The chemical problem at this site is a helical surface that mixes greasy side chains with charged ones. A binder has to cover phenylalanine, valine and leucine while making room for lysines and carboxylates, which are costly to strip of water. The target is a Sigma-70 family RNA polymerase sigma factor from Streptomyces, possibly a single domain of it, and the binder is a nanobody.

Target sequence: MRRARISDIRIGFEAFCEANREPYVRYAEKWIDDLAEARRCVEAVFDALEPRWVSVLGTQSPAARVWKDLRAEAAHRTPDVGSPAGKFHAVLRDDQADIVLLHHDLRLPLERAARLMGLDRPIAQALLRGAERDLSERFEA

Starting nanobody: EVQLVESGGGVVQPGGSLRLSCVASRITSIIFVMAWYRQTPGNQRDWLATIQITGSSNYADSVKGRFTVSRDNAKNTVYLQMNSLRPEDTALYYCRDLVLDYWGQGTLVTVSS

Predicted structure:
């Protein structure tokens, strides 16, 4: 039984990585204007996650924990000049900037963006509306 | 890297209309908050209108009621409909992405009396 559960945990980790790799790379590209470096960013996140996977599975939202790690790693790898993601994060809270980038820029359905960020859909919708309001107020004449 | 391209400028008589377009030349970045400006020789660029990703817009008093900004997010394009044009509307018209701080190259509008 214990050996079967360890195998299931490993399979679950690999499935998580495969399901999220492509959208994570697309997001990282908004920080890092280099596809190869964006891919290395995502693989670094997965490499650091692997030994912590069991601990992360014990949290209320594993996707949300990994999402924060992805954002931090992408920001760390970004050159000094403002990337599109960096500029949105300068004018919005980090989670607001992320939902705007995922939904509006990458054109993901809100449900899909919410799942990537580890958010319930109502919270994601409130976040998106708040971001749109804050952008409107900041750039109002 | 995003570049904004204005088009639709030209010569028009007073009272006439023109529709300007501003499109991002790279489709990987959407215009979130965009503004139109204009500039006459020897002067600073004057703000005319702003449009949000939601479609919400606001206008400078000098053009309110005559100019309308709109957007087509599917085409990543913003428009400026200019009606009841006057000779003093003669200028080089620019779009600017306010979040990313990019400017277009401008399109010339001439309203000859």

Residues are numbered sequentially along each chain, not by an antibody scheme. All structures and binding effects described here come from computation, and none has been measured at the bench.

In the starting model, the binder's Phe32, in CDR1, lies against the target's Phe88, Val100, His104 and Leu135. CDR2 reaches the target's His104, Glu132 and Ser136, while CDR3 covers its Pro84, Lys87, Phe88 and Phe139. Each step makes substitutions in the template, meaning the best nanobody so far.

The first step changes asparagine 58 to aspartate in CDR2, with leucine 100 to proline and tyrosine 102 to alanine in CDR3. Computed binding goes down sharply, and no reliable pose emerges. The binder's Leu100 has a backbone hydrogen bond to the target's Lys87, which proline, rigid and without an amide hydrogen, could disturb. The new aspartate may also repel the target's nearby Glu140.

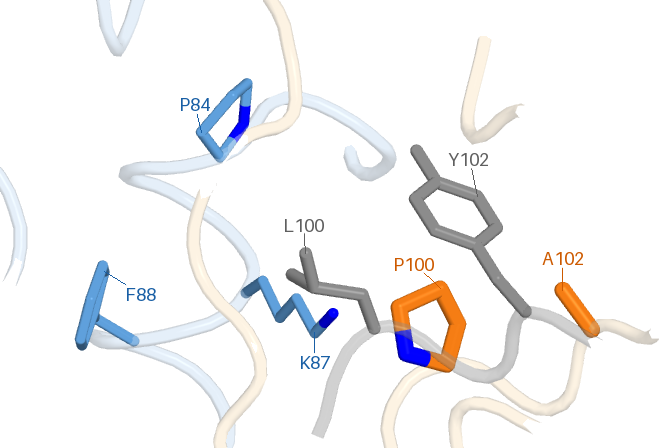
Leucine 100 to proline and tyrosine 102 to alanine, with old side chains gray, new ones orange, and the target's Pro84, Lys87 and Phe88 blue. The close-ups each come from a single predicted structure, whose polar contacts are dashed; only those that persist from model to model count as bonds in the text.

With phenylalanine 32 to asparagine, threonine 50 to proline and asparagine 58 to phenylalanine, computed binding again goes far down. The complex cannot be placed with confidence. A small amide is probably a poor replacement for a ring lying among the target's Phe88, Val100 and Leu135, although the proline could also distort CDR2.

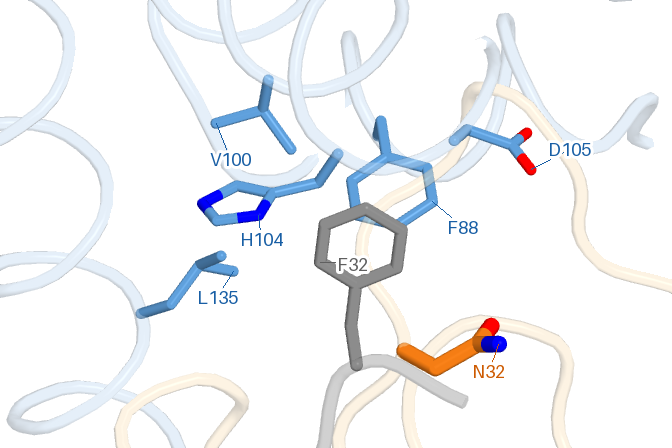
Phenylalanine 32 to asparagine, laid onto the earlier pose beside the target's Phe88, Val100, His104 and Leu135.

Next come serine 56 to arginine in CDR2 and leucine 98 to glycine in CDR3, and computed binding goes up. Where serine has no steady partner, arginine forms a salt bridge with the target's Glu132 and lies against its Arg129, despite the like charge. Glycine gives up most of leucine's contact with the target's Phe139. The pose also shifts, bringing the binder's Phe32 onto the target's Ala131 and Glu132 at the cost of some contacts elsewhere. The salt bridge is thus only one plausible source of the gain. Both substitutions enter the template.

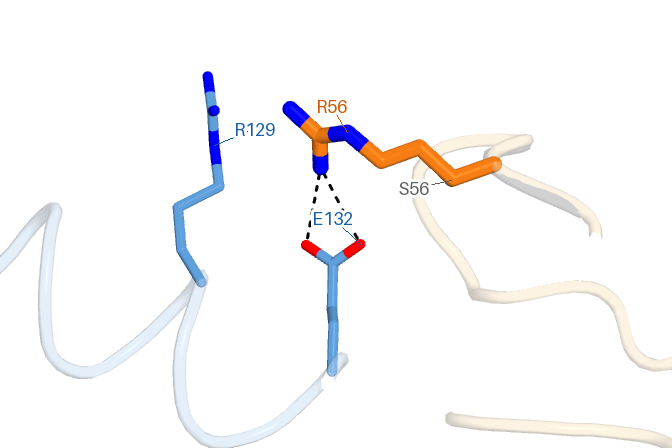
Serine 56 to arginine near the target's Arg129 and Glu132, with the old binder laid onto the new pose.

Changing phenylalanine 32 to leucine and asparagine 58 to aspartate sends computed binding steeply down. Leucine still touches the target's Phe88 and Val100 but no longer reaches His104, Ala131, Glu132 or Leu135, suggesting that it is too small to span this patch. Aspartate loses the hydrogen bond that asparagine now makes to the target's Glu140, as expected when a donor gives way to a carboxylate.

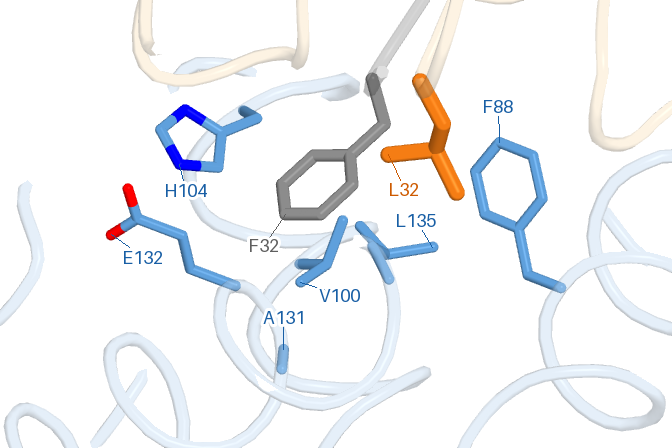
Phenylalanine 32 to leucine among the target's Phe88, Val100, His104, Ala131, Glu132 and Leu135.

The fifth step combines phenylalanine 32 to tyrosine, glutamine 52 to phenylalanine and valine 99 to isoleucine. Computed binding goes up by a wide margin, and this becomes the template. Tyrosine keeps the ring against the target's Phe88, Val100, His104 and Leu135. In CDR2, phenylalanine trades glutamine's hydrogen bonds to the target's Ser136 and Glu132 backbone for packing that extends to Leu135. In CDR3, isoleucine retains valine's contacts with the target's Phe88, Val91 and Leu135 and adds Lys87. Fuller burial of the nonpolar surface is a reasonable reading, though no single substitution can take the credit.

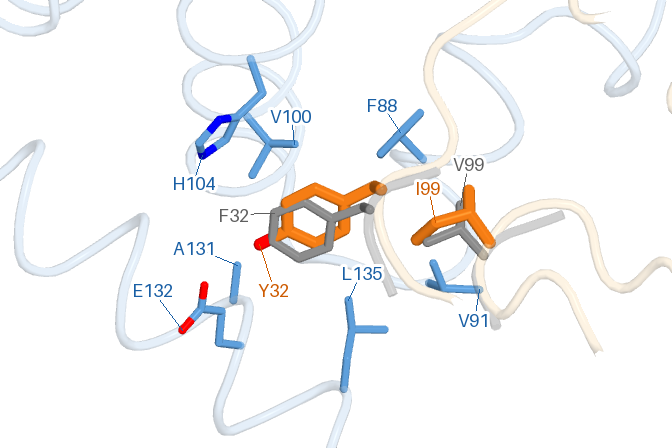
Phenylalanine 32 to tyrosine and valine 99 to isoleucine, with the target's Phe88, Val91, Val100, His104 and Leu135.

For methionine 34 to valine, arginine 56 to lysine and asparagine 58 to lysine, computed binding goes down. Position 34, in CDR1, has no steady target contact either way. The binder's Lys56 keeps the salt bridge to the target's Glu132 but loses arginine's packing there. Its Lys58 replaces hydrogen bonds to the target's Ser136 and Glu140 with a salt bridge to Glu140. The added charge pair apparently does not repay what is lost.

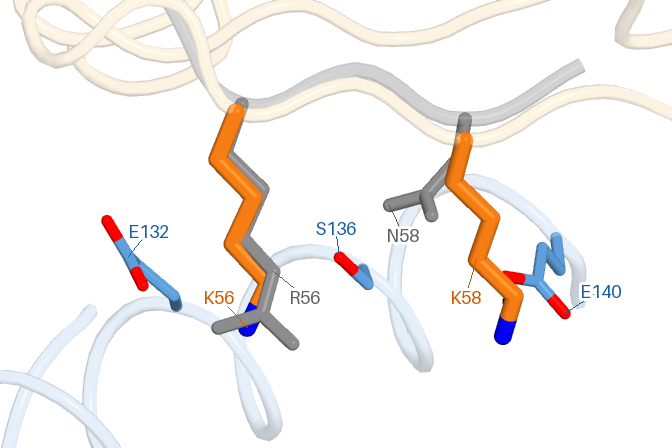
Asparagine 58 to lysine and arginine 56 to lysine, facing the target's Glu132, Ser136 and Glu140.

Isoleucine 30 to phenylalanine, tyrosine 32 to phenylalanine and arginine 56 to serine together bring computed binding down. Both CDR1 positions keep their partners, so their contacts explain little. Serine offers the target's Glu132 a hydrogen bond in place of a salt bridge, and the binder's Asn58 loses its bond to the target's Glu140. A looser hold on these glutamates may account for the drop.

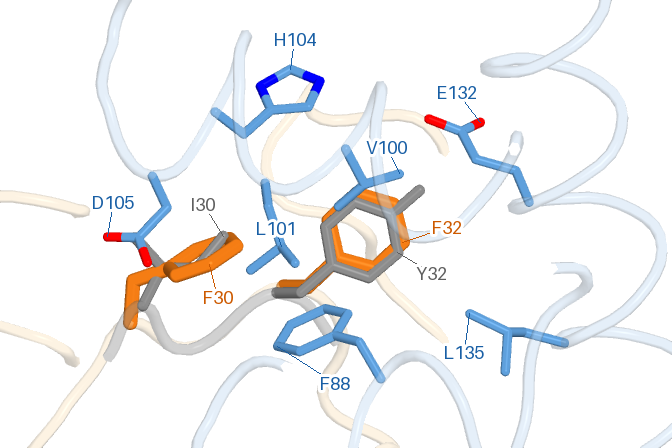
Tyrosine 32 to phenylalanine and isoleucine 30 to phenylalanine, beside the target's Phe88, Val100, His104, Asp105 and Leu135.

The following step takes serine 29 to tyrosine, tyrosine 32 to aspartate and asparagine 58 to aspartate. Computed binding goes down heavily, leaving no trustworthy pose. In the template, Ser29 of CDR1 hydrogen-bonds to the target's Asp105, and a bulky ring may not fit there. The aspartates would put one negative charge on the nonpolar patch and another beside the target's Glu140.

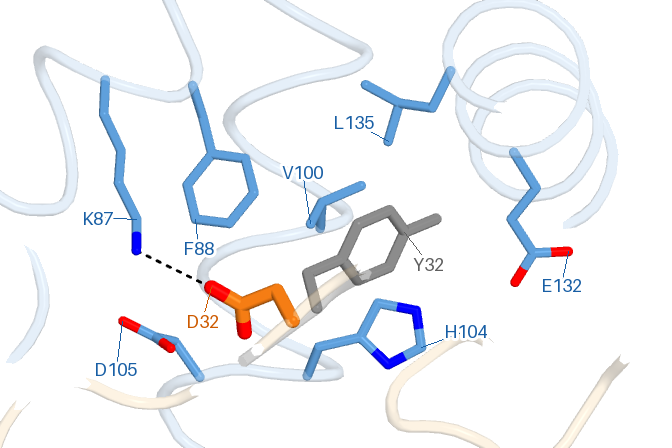
Tyrosine 32 to aspartate, with the target's Phe88, Val100, His104, Asp105 and Leu135.

With tyrosine 32 to isoleucine and leucine 100 to isoleucine, computed binding goes a long way down. Position 100 still rests on the target's Lys87. The binder's Ile32, like leucine earlier, holds the target's Phe88 and Val100 but loses His104 and Leu135, and neighboring CDR1 residues shed contacts too. Hydrophobicity alone seems insufficient at position 32 without the reach of a broad ring.

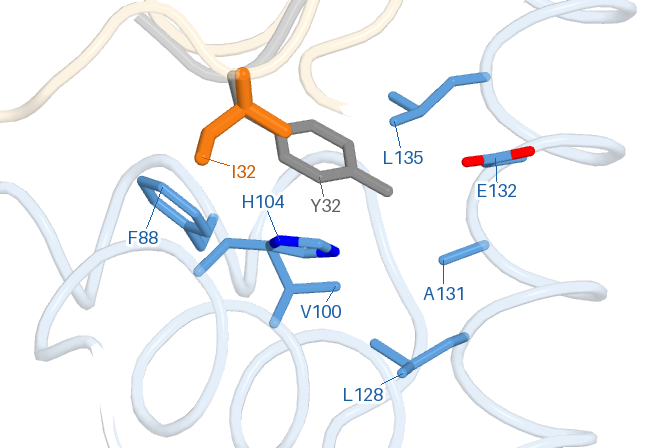
Tyrosine 32 to isoleucine, surrounded by the target's Phe88, Val100, His104 and Leu135.

Changing threonine 28 to methionine, serine 29 to lysine and phenylalanine 52 to asparagine drives computed binding sharply down. Without a dependable pose, I can only reason from the template. Its Thr28 merely grazes the target, so the likelier costs are Ser29's hydrogen bond to the target's Asp105 and the ring's cover of the target's Glu132 and Leu135.

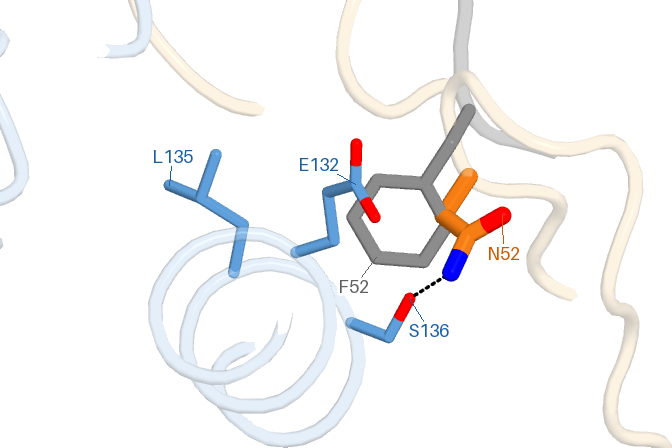
Phenylalanine 52 to asparagine next to the target's Glu132, Leu135 and Ser136.

Then come serine 29 to tryptophan, threonine 50 to lysine and asparagine 58 to arginine. Computed binding goes far down, and the placement of the binder is uncertain. Positive charges near the target's Glu140 look attractive on paper, but every substitution here adds bulk. Crowding is plausible, both there and where serine sits against the target's Pro84.

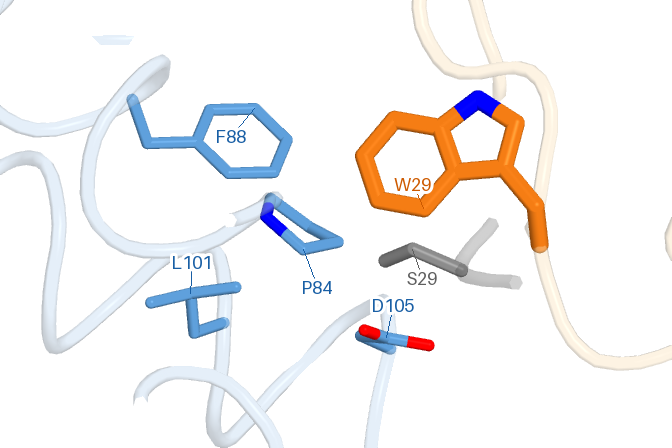
Serine 29 to tryptophan beside the target's Pro84, Phe88, Leu101 and Asp105.

Pairing phenylalanine 52 to threonine with isoleucine 99 to tryptophan takes computed binding steeply down. No convincing pose results. Threonine is probably too short to reach the target's Leu135, while an indole may overfill the space that isoleucine occupies among the target's Lys87, Phe88, Val91 and Leu135.

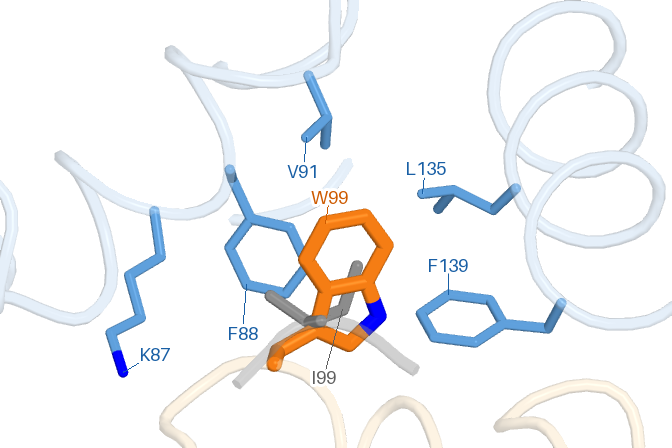
Isoleucine 99 to tryptophan among the target's Lys87, Phe88, Val91, Leu135 and Phe139.

After isoleucine 30 to arginine and phenylalanine 52 to histidine, computed binding goes down greatly. Arginine gives up packing against the target's Phe88 and His104 and, although it gains a backbone hydrogen bond to Asp105, ends up beside the target's like-charged Arg107. Histidine bonds to the target's Ser136 but leaves Leu135. Both exchange nonpolar contact for polar contact, apparently a poor trade here.

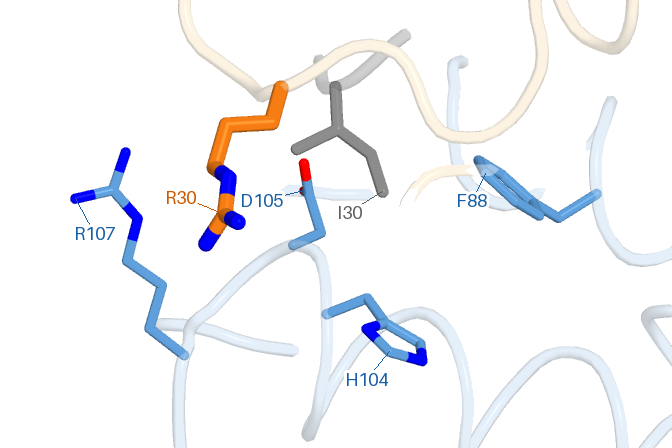
Isoleucine 30 to arginine with the target's Phe88, His104, Asp105 and Arg107.

Tyrosine 32 to phenylalanine with isoleucine 99 to asparagine sends computed binding far down. The ring keeps all of tyrosine's partners, whereas asparagine only brushes the target's Lys87, Phe88 and Val91 and loses Leu135. That points toward lost packing at position 99, though a contribution from the missing hydroxyl cannot be excluded.

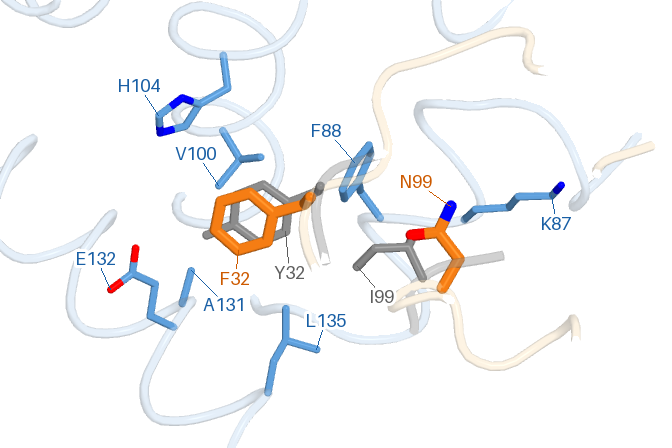
Tyrosine 32 to phenylalanine and isoleucine 99 to asparagine, near the target's Lys87, Phe88, Val100, His104 and Leu135.

The next step changes methionine 34 to valine, isoleucine 53 to leucine and leucine 100 to asparagine. Computed binding goes up, and all three pass into the template. Valine makes no steady target contact, and leucine in CDR2 meets the target's His104 as isoleucine does. Asparagine stays against the target's Lys87 and adds a hydrogen bond to it. That bond is the most visible gain, but subtler effects of the other substitutions may contribute.

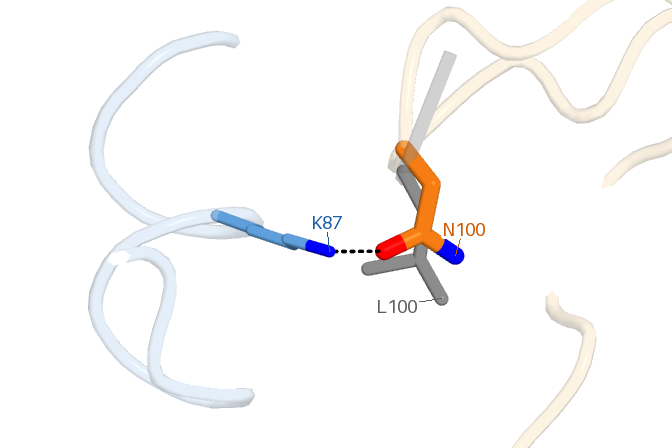
Leucine 100 to asparagine beside the target's Lys87.

With threonine 50 to isoleucine, phenylalanine 52 to leucine and glycine 98 to alanine, computed binding goes down sharply. Isoleucine touches the target's Phe139 and Glu140 but cannot keep the hydrogen bond that threonine now makes to Glu140. Leucine loses the target's Leu135, and alanine settles against its Phe139. Meanwhile CDR1 loses contacts with the target's Pro84, Phe88 and Asp105, so the new packing may come at the expense of fit across the site.

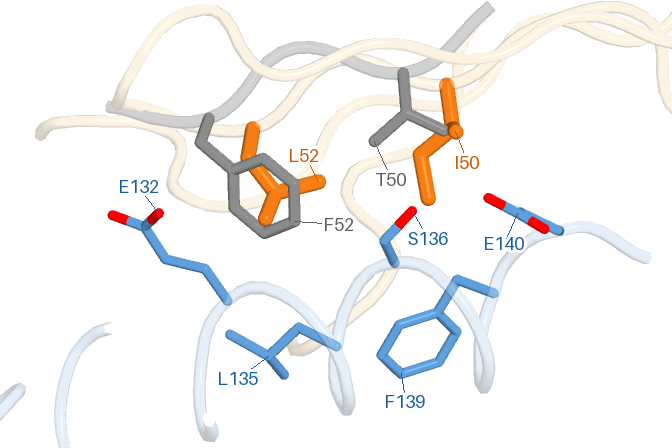
Phenylalanine 52 to leucine and threonine 50 to isoleucine, along the target's Glu132, Leu135, Ser136, Phe139 and Glu140.

Changing tyrosine 32 to histidine and isoleucine 99 to tyrosine brings computed binding a long way down, with no well-defined pose. Histidine is aromatic but smaller and more polar, which may suit the patch around the target's Phe88 poorly. Tyrosine at 99, like tryptophan, may simply be too large.

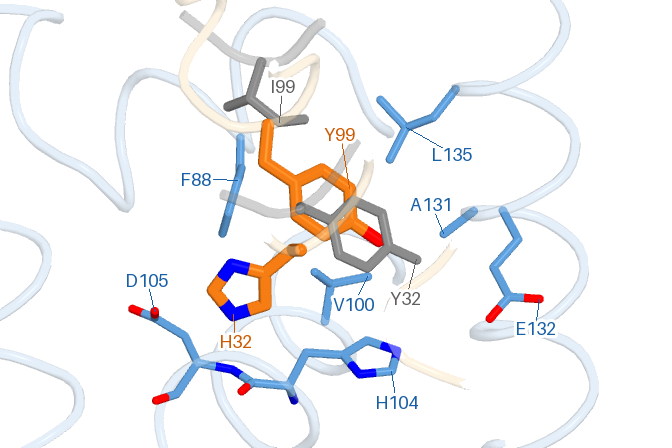
Tyrosine 32 to histidine and isoleucine 99 to tyrosine, with the target's Phe88, Val100, His104 and Leu135.

The best design overall is the template from the fifteenth step, with computed binding far above the start and a confidently predicted interface. It differs from the starting nanobody in carrying Tyr32, Val34, Phe52, Leu53, Arg56, Gly98, Ile99 and Asn100.

Final nanobody: EVQLVESGGGVVQPGGSLRLSCVASRITSIIYVVAWYRQTPGNQRDWLATIFLTGRSNYADSVKGRFTVSRDNAKNTVYLQMNSLRPEDTALYYCRDGINDYWGQGTLVTVSS

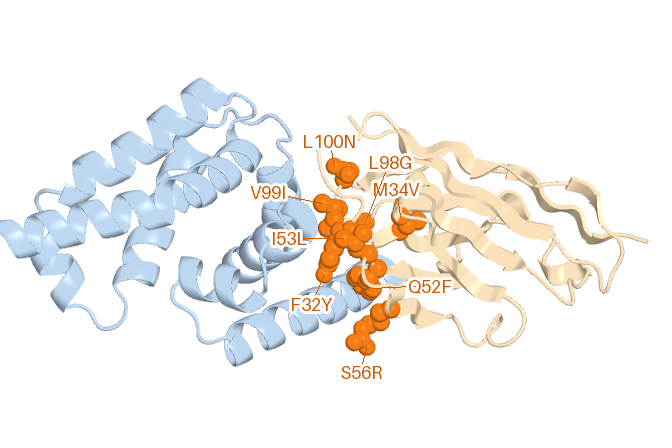
The whole final complex, with the target pale blue, the binder pale orange, and side chains that differ from the start as orange spheres.

Because the substitutions always come in groups, the preference at each position is an inference. The predictions favor a nonpolar center over the target's Phe88, Val100, His104 and Leu135. The binder supplies it with tyrosine or phenylalanine at 32, phenylalanine at 52, and compact aliphatic side chains such as isoleucine at 30 and 99.

Around that center, they favor matched polar partners: the binder's Ser29 for the target's Asp105, its Arg56 for Glu132, its Thr50 and Asn58 for Glu140, and its Asn100 for Lys87. They disfavor designs with smaller or charged residues at 32, a replacement for the phenyl ring at 52, large rings or an amide at 99, bulk at 29, arginine at 30, or either charge at 58.